# Tuning a minibinder against a DUF4276 family protein

The starting design is a helical minibinder of 64 residues, set against a DUF4276 family protein from Polyangia. All structures and binding effects here come from computation, not measurement.

Target: MKKRRRLYVLCEDALQQRFVERLADRWGIGPRQRKIDASPRARGSAAQYVLERYTDAVRQWRAESHDPNVGLLVVVDGDEHGVARRRQQLAQRLKDSKQEPIAPSDPVAVIVPTWHIEAWIAWLCGHRPIDEQTRYKEDDEEGRVVARKIEHGAYSPQRAVDAWTPPASDEEAHVPSLTDARREVRRLGV

Starting binder: MDDEYPEEDVNLALDSLLKEGGLSLNSSPEEFFDHLASAVARGELKEAIARHIARAFLRRRAAQ

Backbone model:
């Protein structure tokens, strides 16, 4: 055991935190090897929490970047903004703070569910169909079903993460933000 | 109760909690209930669904 991986995490809320904890466990990054910064607030306002803290999280990682085993994982829902706009907001925050952009080789991964992470969890738990442009909340029958199954633990982060590394599938074309996230986390060397 | 907590969903939640805790149906009920209580304390589960999961655990153990 010559190599000990460490992970800083910045995410919106408890559900994102639970998802990332299960991913980290799968990667062999235990509780003592990770530090998670998550808002206790409701999801909507929690994206602002990530935007406001991103530049400090990058600065903290950069202070330890001499160690190639230290990475940063950032999770933020796209919401009504979507993936591209959200990534642009983070990049702009970094530029406004006078920090260098994240380099292609940096172990800094930013993953963005198109609307919210509930779509990833439901998809990974086998729920079909999924439209990642839809908010799965209590505002329609399909949204209520997904929300309840997550609340009850039937659609759990553990079960979702167990399906994280399946063989490539054309079905995932319906959830492109998840495909992008699988690619993005490769930056962490996991 | 039947409509609110379908048996299928309770069983899926039980399976997930067992795996998360590194436990199985052969683990002591005490170990599982401690794990379940922790999940409730962390706000990961509501107490009502946790009771259904506890009963499902005991039921499935008895059926082995």
């Amino acid at each position: 055991m010559k190599k000990r991986r460490r992970l800083y995490v910045l995410c919106e809320d408890a559900l994102q935190q639970r998802f990332v904890e299960r991913l980290a466990d799968r990667w062999g990054i235990g509780p003592r090897q990770r530090k998670i910064d998550a808002s206790p607030r409701a999801r909507g306002s929690a994206a602002q929490y990530v935007l406001e803290r991103y530049t400090d999280a990058v600065r903290q990682w950069r202070a330890e970047s001499h160690d190639p085993n230290v990475g940063l994982l950032v999770v933020v829902d796209g919401d009504e903004h979507g993936v591209a706009r959200r990534r642009q907001q983070l990049a702009q925050r970094l530029k406004d703070s006078k920090q260098e952009p994240i380099a292609p080789s940096d172990p800094v991964a930013v993953i963005v569910p198109t609307w919210h992470i509930e779509a990833w969890i439901a998809w990974l738990c086998g729920h079909r169909p999924i439209d990642e442009q839809t908010r799965y909340k209590e505002d329609d029958e399909e949204g209520r079903v997904v929300a309840r199954k997550i609340e009850h633990g039937a659609y759990s982060p553990q079960r979702a993460v167990d399906a994280w590394t399946p063989p490539a599938s054309d079905e995932e074309a319906h959830v492109p933000s998840l495909t992008d996230a699988r690619r993005e986390v490769r930056r962490l060397g996991v | 109760m039947d409509d609110e907590y379908p048996e299928e969903d309770v069983n899926l939640a039980l399976d997930s909690l067992l795996k998360e805790g590194g436990l199985s149906l052969n683990s002591s009920p005490e170990e599982f209930f401690d794990h379940l209580a922790s999940a409730v304390a962390r706000g990961e589960l509501k107490e009502a669904i946790a009771r259904h999961i506890a009963r499902a655990f005991l039921r499935r153990r008895a059926a082995q």

The binder's first helix lies along target residues 149 to 162, with Asp9, Lys19 and Glu20 forming salt bridges to the target's Lys149, Asp162 and Arg22. Binder loop residues and the third helix meet the target's Arg18, Glu151 and His152. Mutations always refer to the binder, and the baseline is the best design so far.

## Step 1: S16N/E44W/I49A

Ser16 hydrogen bonds to the target's Ser156, while Glu44 rests against its Arg18 and Ile49 against its His152. With all three replaced, predicted binding is stronger, and this becomes the baseline.

Asn16 hydrogen bonds to the target's Arg159 and the backbone of Gly153 and Ala154, plausibly through its longer reach and two-sided amide. Trp44 lies against Arg18, and Ala49 only grazes the target. The binder's Glu20 also gains a salt bridge to Arg18 and contact with Gln158. No single mutation can take the credit.

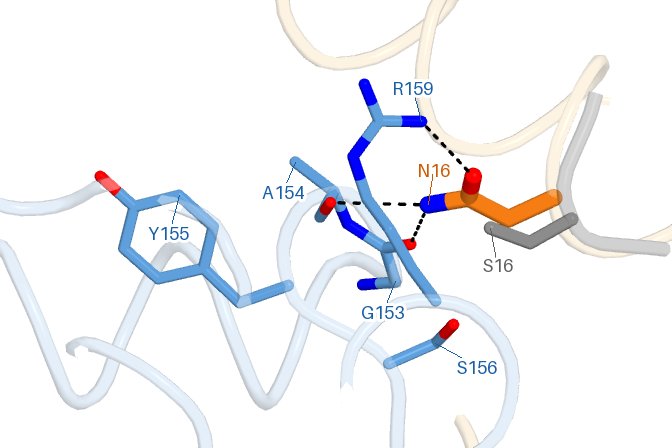
S16N beside target Gly153, Ala154, Ser156 and Arg159, with the old side chain gray, the new one orange and the target blue. Dashes in these pictures mark polar contacts in a single prediction; a bond that most other predictions lack is treated as absent in the text.

## Step 2: Y5I/E20Q/L45Y

Tyr5 and Leu45, both in loops, touch the target's His152, and Glu20 bridges its Arg18 and Arg22. The modelled interaction gets much weaker, with no reliable placement of the binder. Neutralizing Glu20 may contribute, but so may either loop mutation.

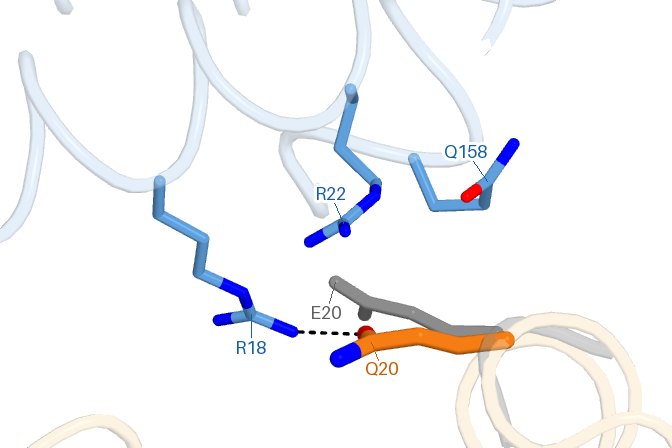
E20Q with target Arg18, Arg22 and Gln158.

## Step 3: L45Y

Here only Leu45, which sits against the target's His152, is replaced. This is expected to hurt badly. Tyr45 touches His152 and Gly153 and even hydrogen bonds to Arg18, so the contacts don't explain the loss. Perhaps the ring fits less well than leucine.

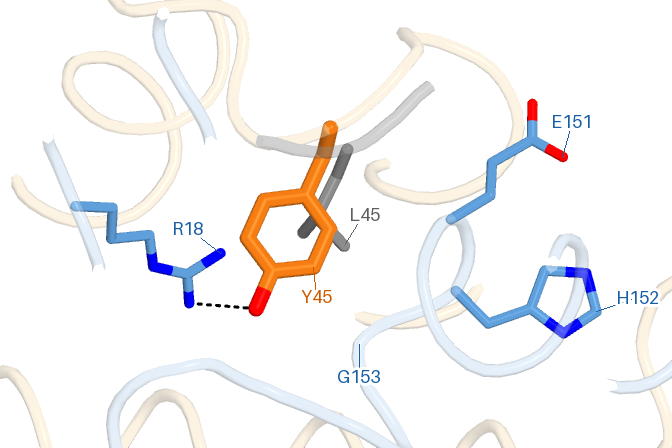
L45Y among target Arg18, Glu151, His152 and Gly153.

## Step 4: E20D

Glu20, paired with the target's Arg18 and Arg22, loses one carbon but keeps its charge. Predicted binding is weaker. Asp20 holds Arg22 and hydrogen bonds to Gln158 but misses Arg18, suggesting that it is too short to serve both arginines.

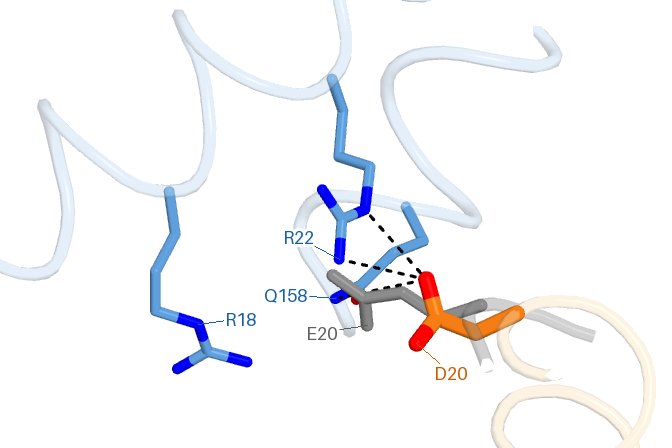
E20D near target Arg18, Arg22 and Gln158.

## Step 5: D9N/A13L/E20Q

All three sit on the first helix: Asp9 pairs with the target's Lys149, Ala13 lies against its Gly153, and Glu20 holds the two arginines. The combination is expected to reduce affinity sharply, and no dependable pose emerges. Removing two charges and crowding the target backbone with leucine are both possible causes.

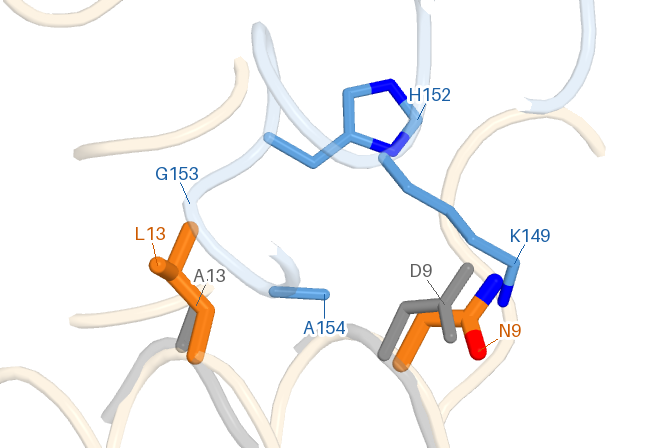
D9N and A13L, overlaid on the earlier design's pose, with target Lys149, Gly153 and Ala154.

## Step 6: E4R

Glu4, in the N-terminal loop, hydrogen bonds through its backbone to the target's His152. Reversing its charge leaves predicted binding about the same, so the baseline stays. Arg4 keeps that bond, which needs no particular side chain, although the binder's Asn16 loses its bond to target Arg159.

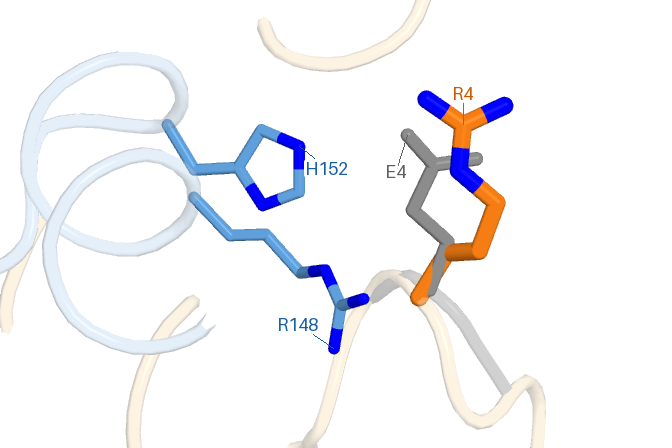
E4R near target Arg148 and His152.

## Step 7: L17W/K19R/E20V

On the first helix, Leu17 brushes the target's Arg18, Lys19 pairs with its Asp162, and Glu20 engages both arginines. The modelled interaction gets far weaker, and the binder's position becomes uncertain. Valine cannot form salt bridges, a likely factor, though the other two mutations may share the blame.

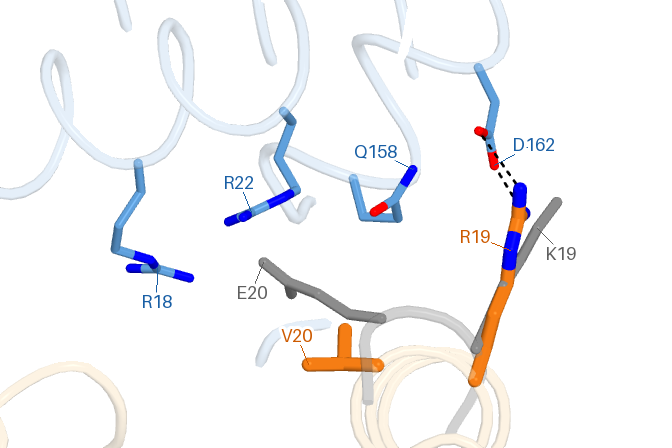
E20V and K19R with target Arg18, Arg22, Gln158 and Asp162.

## Step 8: D9N

Asp9 forms a salt bridge with the target's Lys149 and touches its Ala154. Swapping in the amide alone is expected to hurt severely, leaving no trustworthy pose. Asparagine is almost the same size, so the missing charge is the likely reason. This mutation could by itself account for step 5.

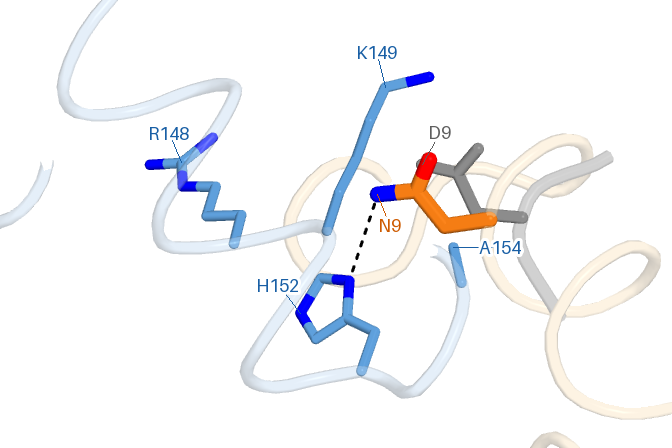
D9N beside target Lys149 and Ala154.

## Step 9: Y5F

Tyr5, resting against the target's His152, loses its hydroxyl. This is expected to enhance affinity, and it joins the step 1 mutations in the baseline.

Phe5 keeps the histidine contact, and the binder's Lys46 gains a backbone-to-backbone hydrogen bond with target Glu151. The ring seems to be the useful part, and dropping the hydroxyl may let the neighboring loop settle closer.

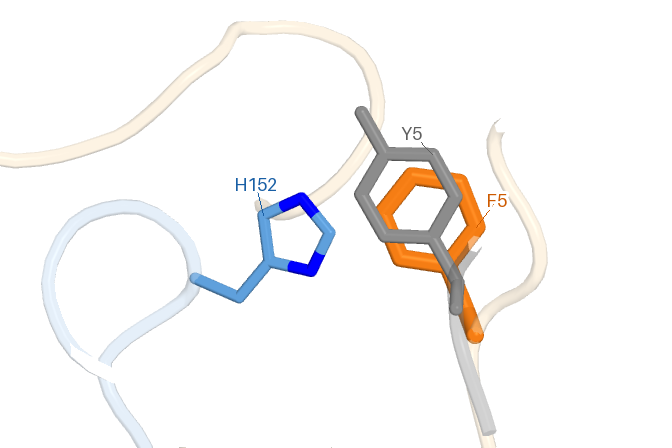
Y5F against target His152.

## Step 10: W44Q

Trp44 lies against the target's Arg18. With glutamine there, predicted binding is much weaker. Gln44 still touches Arg18, but the binder's Glu20 loses both salt bridges. An indole can stack with a guanidinium group, so tryptophan may hold Arg18 where Glu20 can reach it.

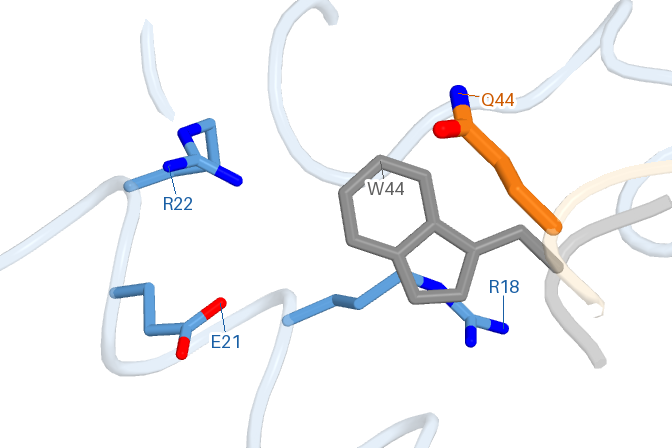
W44Q with target Arg18, Glu21 and Arg22.

## Step 11: N26D

Asn26 sits in a loop with no lasting target contact. The modelled interaction is essentially unchanged, and the mutation is not kept. Asp26 also stays clear of the target, which probably explains why the added charge matters little.

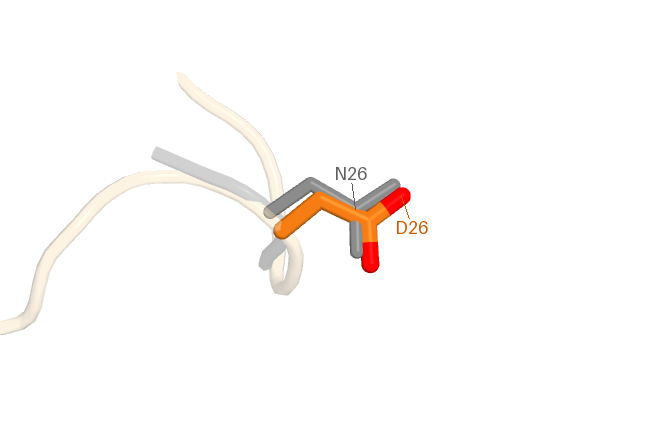
N26D, with no target residue close enough to draw.

## Step 12: M1Y/E20D/K46H

Met1 has no persistent contact, Glu20 bridges the target's arginines, and Lys46 meets its Glu151 through both backbone and charge. Together the mutations are expected to reduce affinity greatly.

Tyr1 skims His152, Asp20 touches only Gln158, and His46 keeps the backbone bond without the salt bridge. Given step 4, Asp20 probably contributes, but its share is unknown.

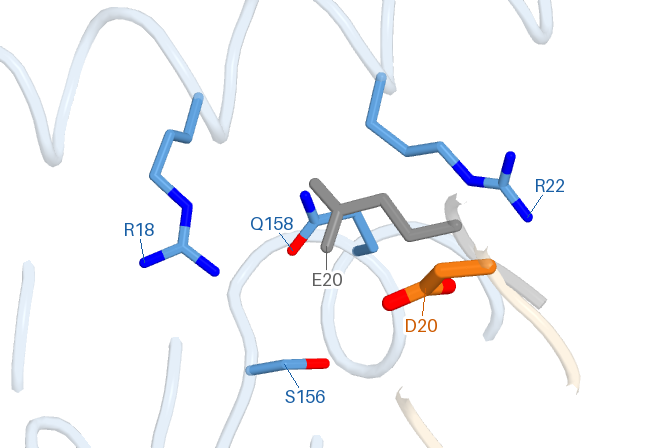
E20D with target Arg18, Arg22, Ser156 and Gln158.

## Step 13: K46M

Lys46, with its salt bridge and backbone bond to the target's Glu151, becomes a neutral chain of similar length. Predicted binding is far weaker. Met46 retains the backbone bond and touches Glu151 and His152. The salt bridge is gone, but that alone need not explain the drop, since methionine itself may suit this loop poorly.

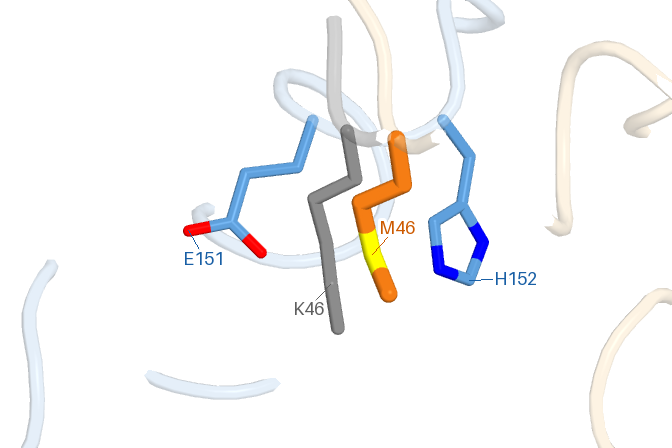
K46M beside target Glu151 and His152.

## Step 14: E20N

Glu20, partner to the target's Arg18 and Arg22, becomes both shorter and neutral. The modelled interaction weakens dramatically. Asn20 makes only a glancing contact with Gln158. Alongside the milder loss with aspartate, this suggests that charge and length both count.

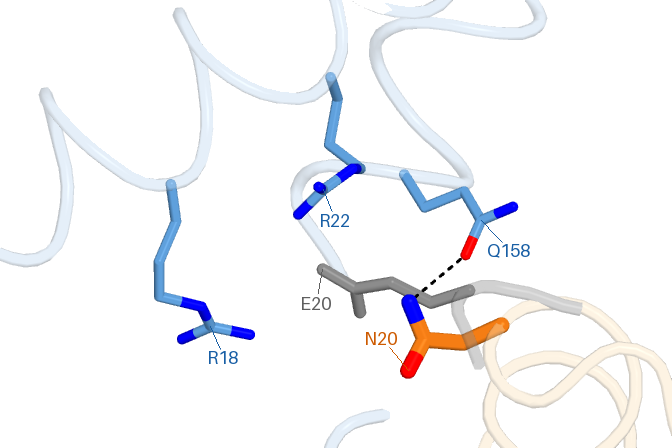
E20N facing target Arg18, Arg22 and Gln158.

## Step 15: L45M

Leu45, against the target's His152, gives way to an unbranched hydrophobic residue. This is expected to hurt a great deal. Met45 loses His152 and only brushes Glu151, and the binder's Lys46 loses its backbone bond. With tyrosine also disfavored, leucine's particular shape probably helps seat this loop.

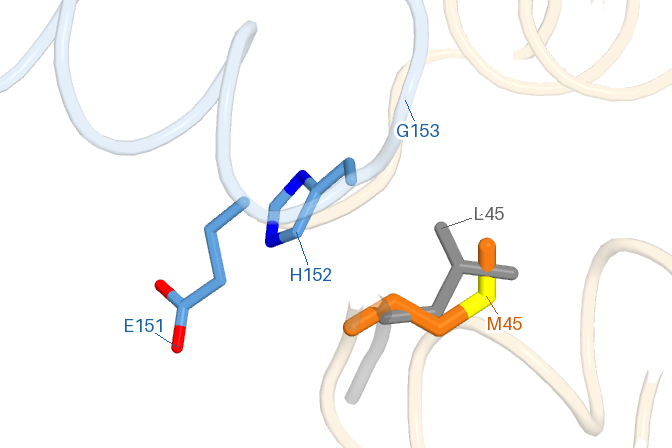
L45M near target Glu151, His152 and Gly153.

## Step 16: D34E/K46P/R59E

Asp34 and Arg59, on the second and third helices, make no regular target contact, while Lys46 engages the target's Glu151. Predicted binding holds about level, and the baseline stands.

Both new glutamates stay off the interface. Pro46 touches Glu151 and His152 without the salt bridge or backbone bond, so neither is indispensable in this combination. Proline may compensate by stiffening the loop.

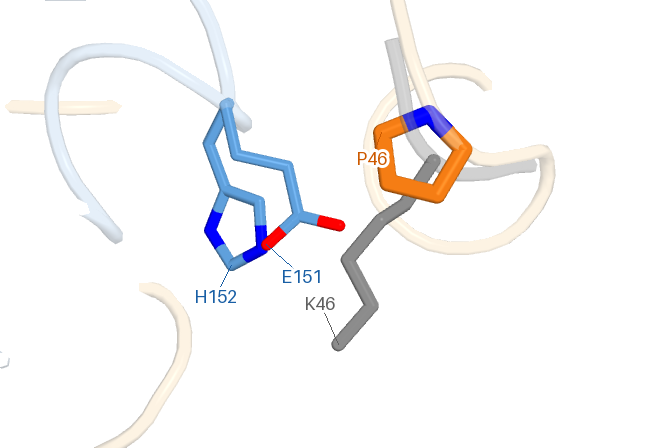
K46P with target Glu151 and His152.

## Step 17: E4W/K46P/R59E

In the current baseline, Glu4 just grazes the target's His152, Lys46 pairs with its Glu151, and Arg59 has no stable contact. The set is expected to make no real difference and is not adopted.

Trp4 reaches the target's Arg148, Pro46 again meets Glu151 and His152, and Glu59 remains uninvolved. Proline looks tolerated, though it is never tested alone.

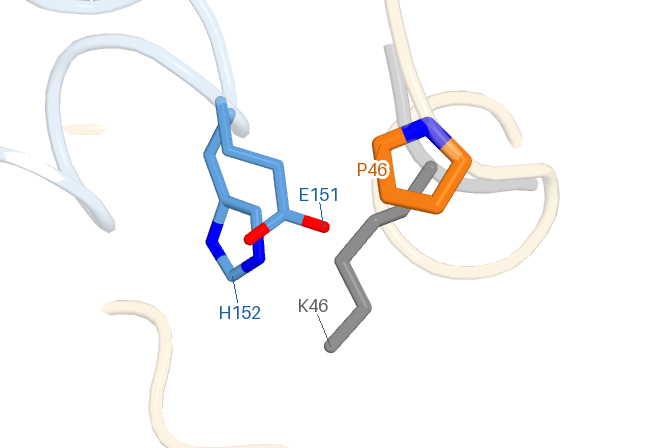
K46P next to target Glu151 and His152.

## What this target wants

The best design is the one from step 9, carrying Y5F/S16N/E44W/I49A. Its modelled pose is confident, and predicted binding is far stronger than at the start.

Final binder: MDDEFPEEDVNLALDNLLKEGGLSLNSSPEEFFDHLASAVARGWLKEAAARHIARAFLRRRAAQ

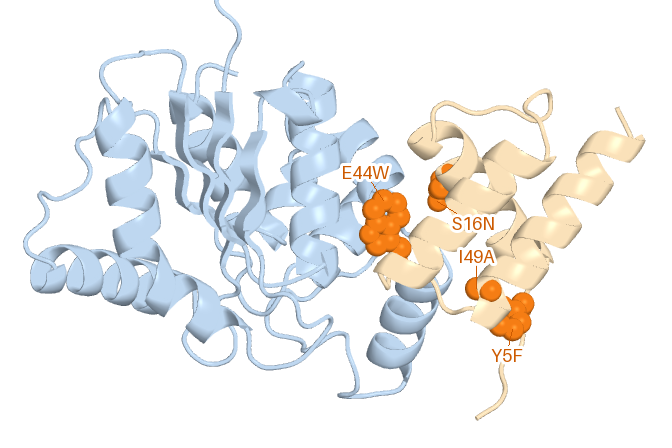
The whole final complex, with the target pale blue, the binder pale orange and side chains that differ from the start as orange spheres.

The predictions favor two acidic anchors on the binder's first helix: Asp9 for the target's Lys149, and a full-length Glu20 for its Arg18 and Arg22, supported by the binder's Trp44 against Arg18. Between the anchors, Leu12 and Ala13 cover the target's Gly153–Ala154 loop, Asn16 hydrogen bonds to its backbone, and Lys19 pairs with target Asp162, though none of these is tested alone.

Around the target's His152, the favored binder residues are Phe5 and Leu45, with Ala49 alongside. At position 46, lysine suits the target's Glu151, and proline appears acceptable in combination.

The predictions argue against neutralizing either anchor, shortening Glu20, trading Trp44 for glutamine, or putting tyrosine at 45 or methionine at 45 or 46. The mutations tried at binder positions 4, 26, 34 and 59 bring no apparent gain.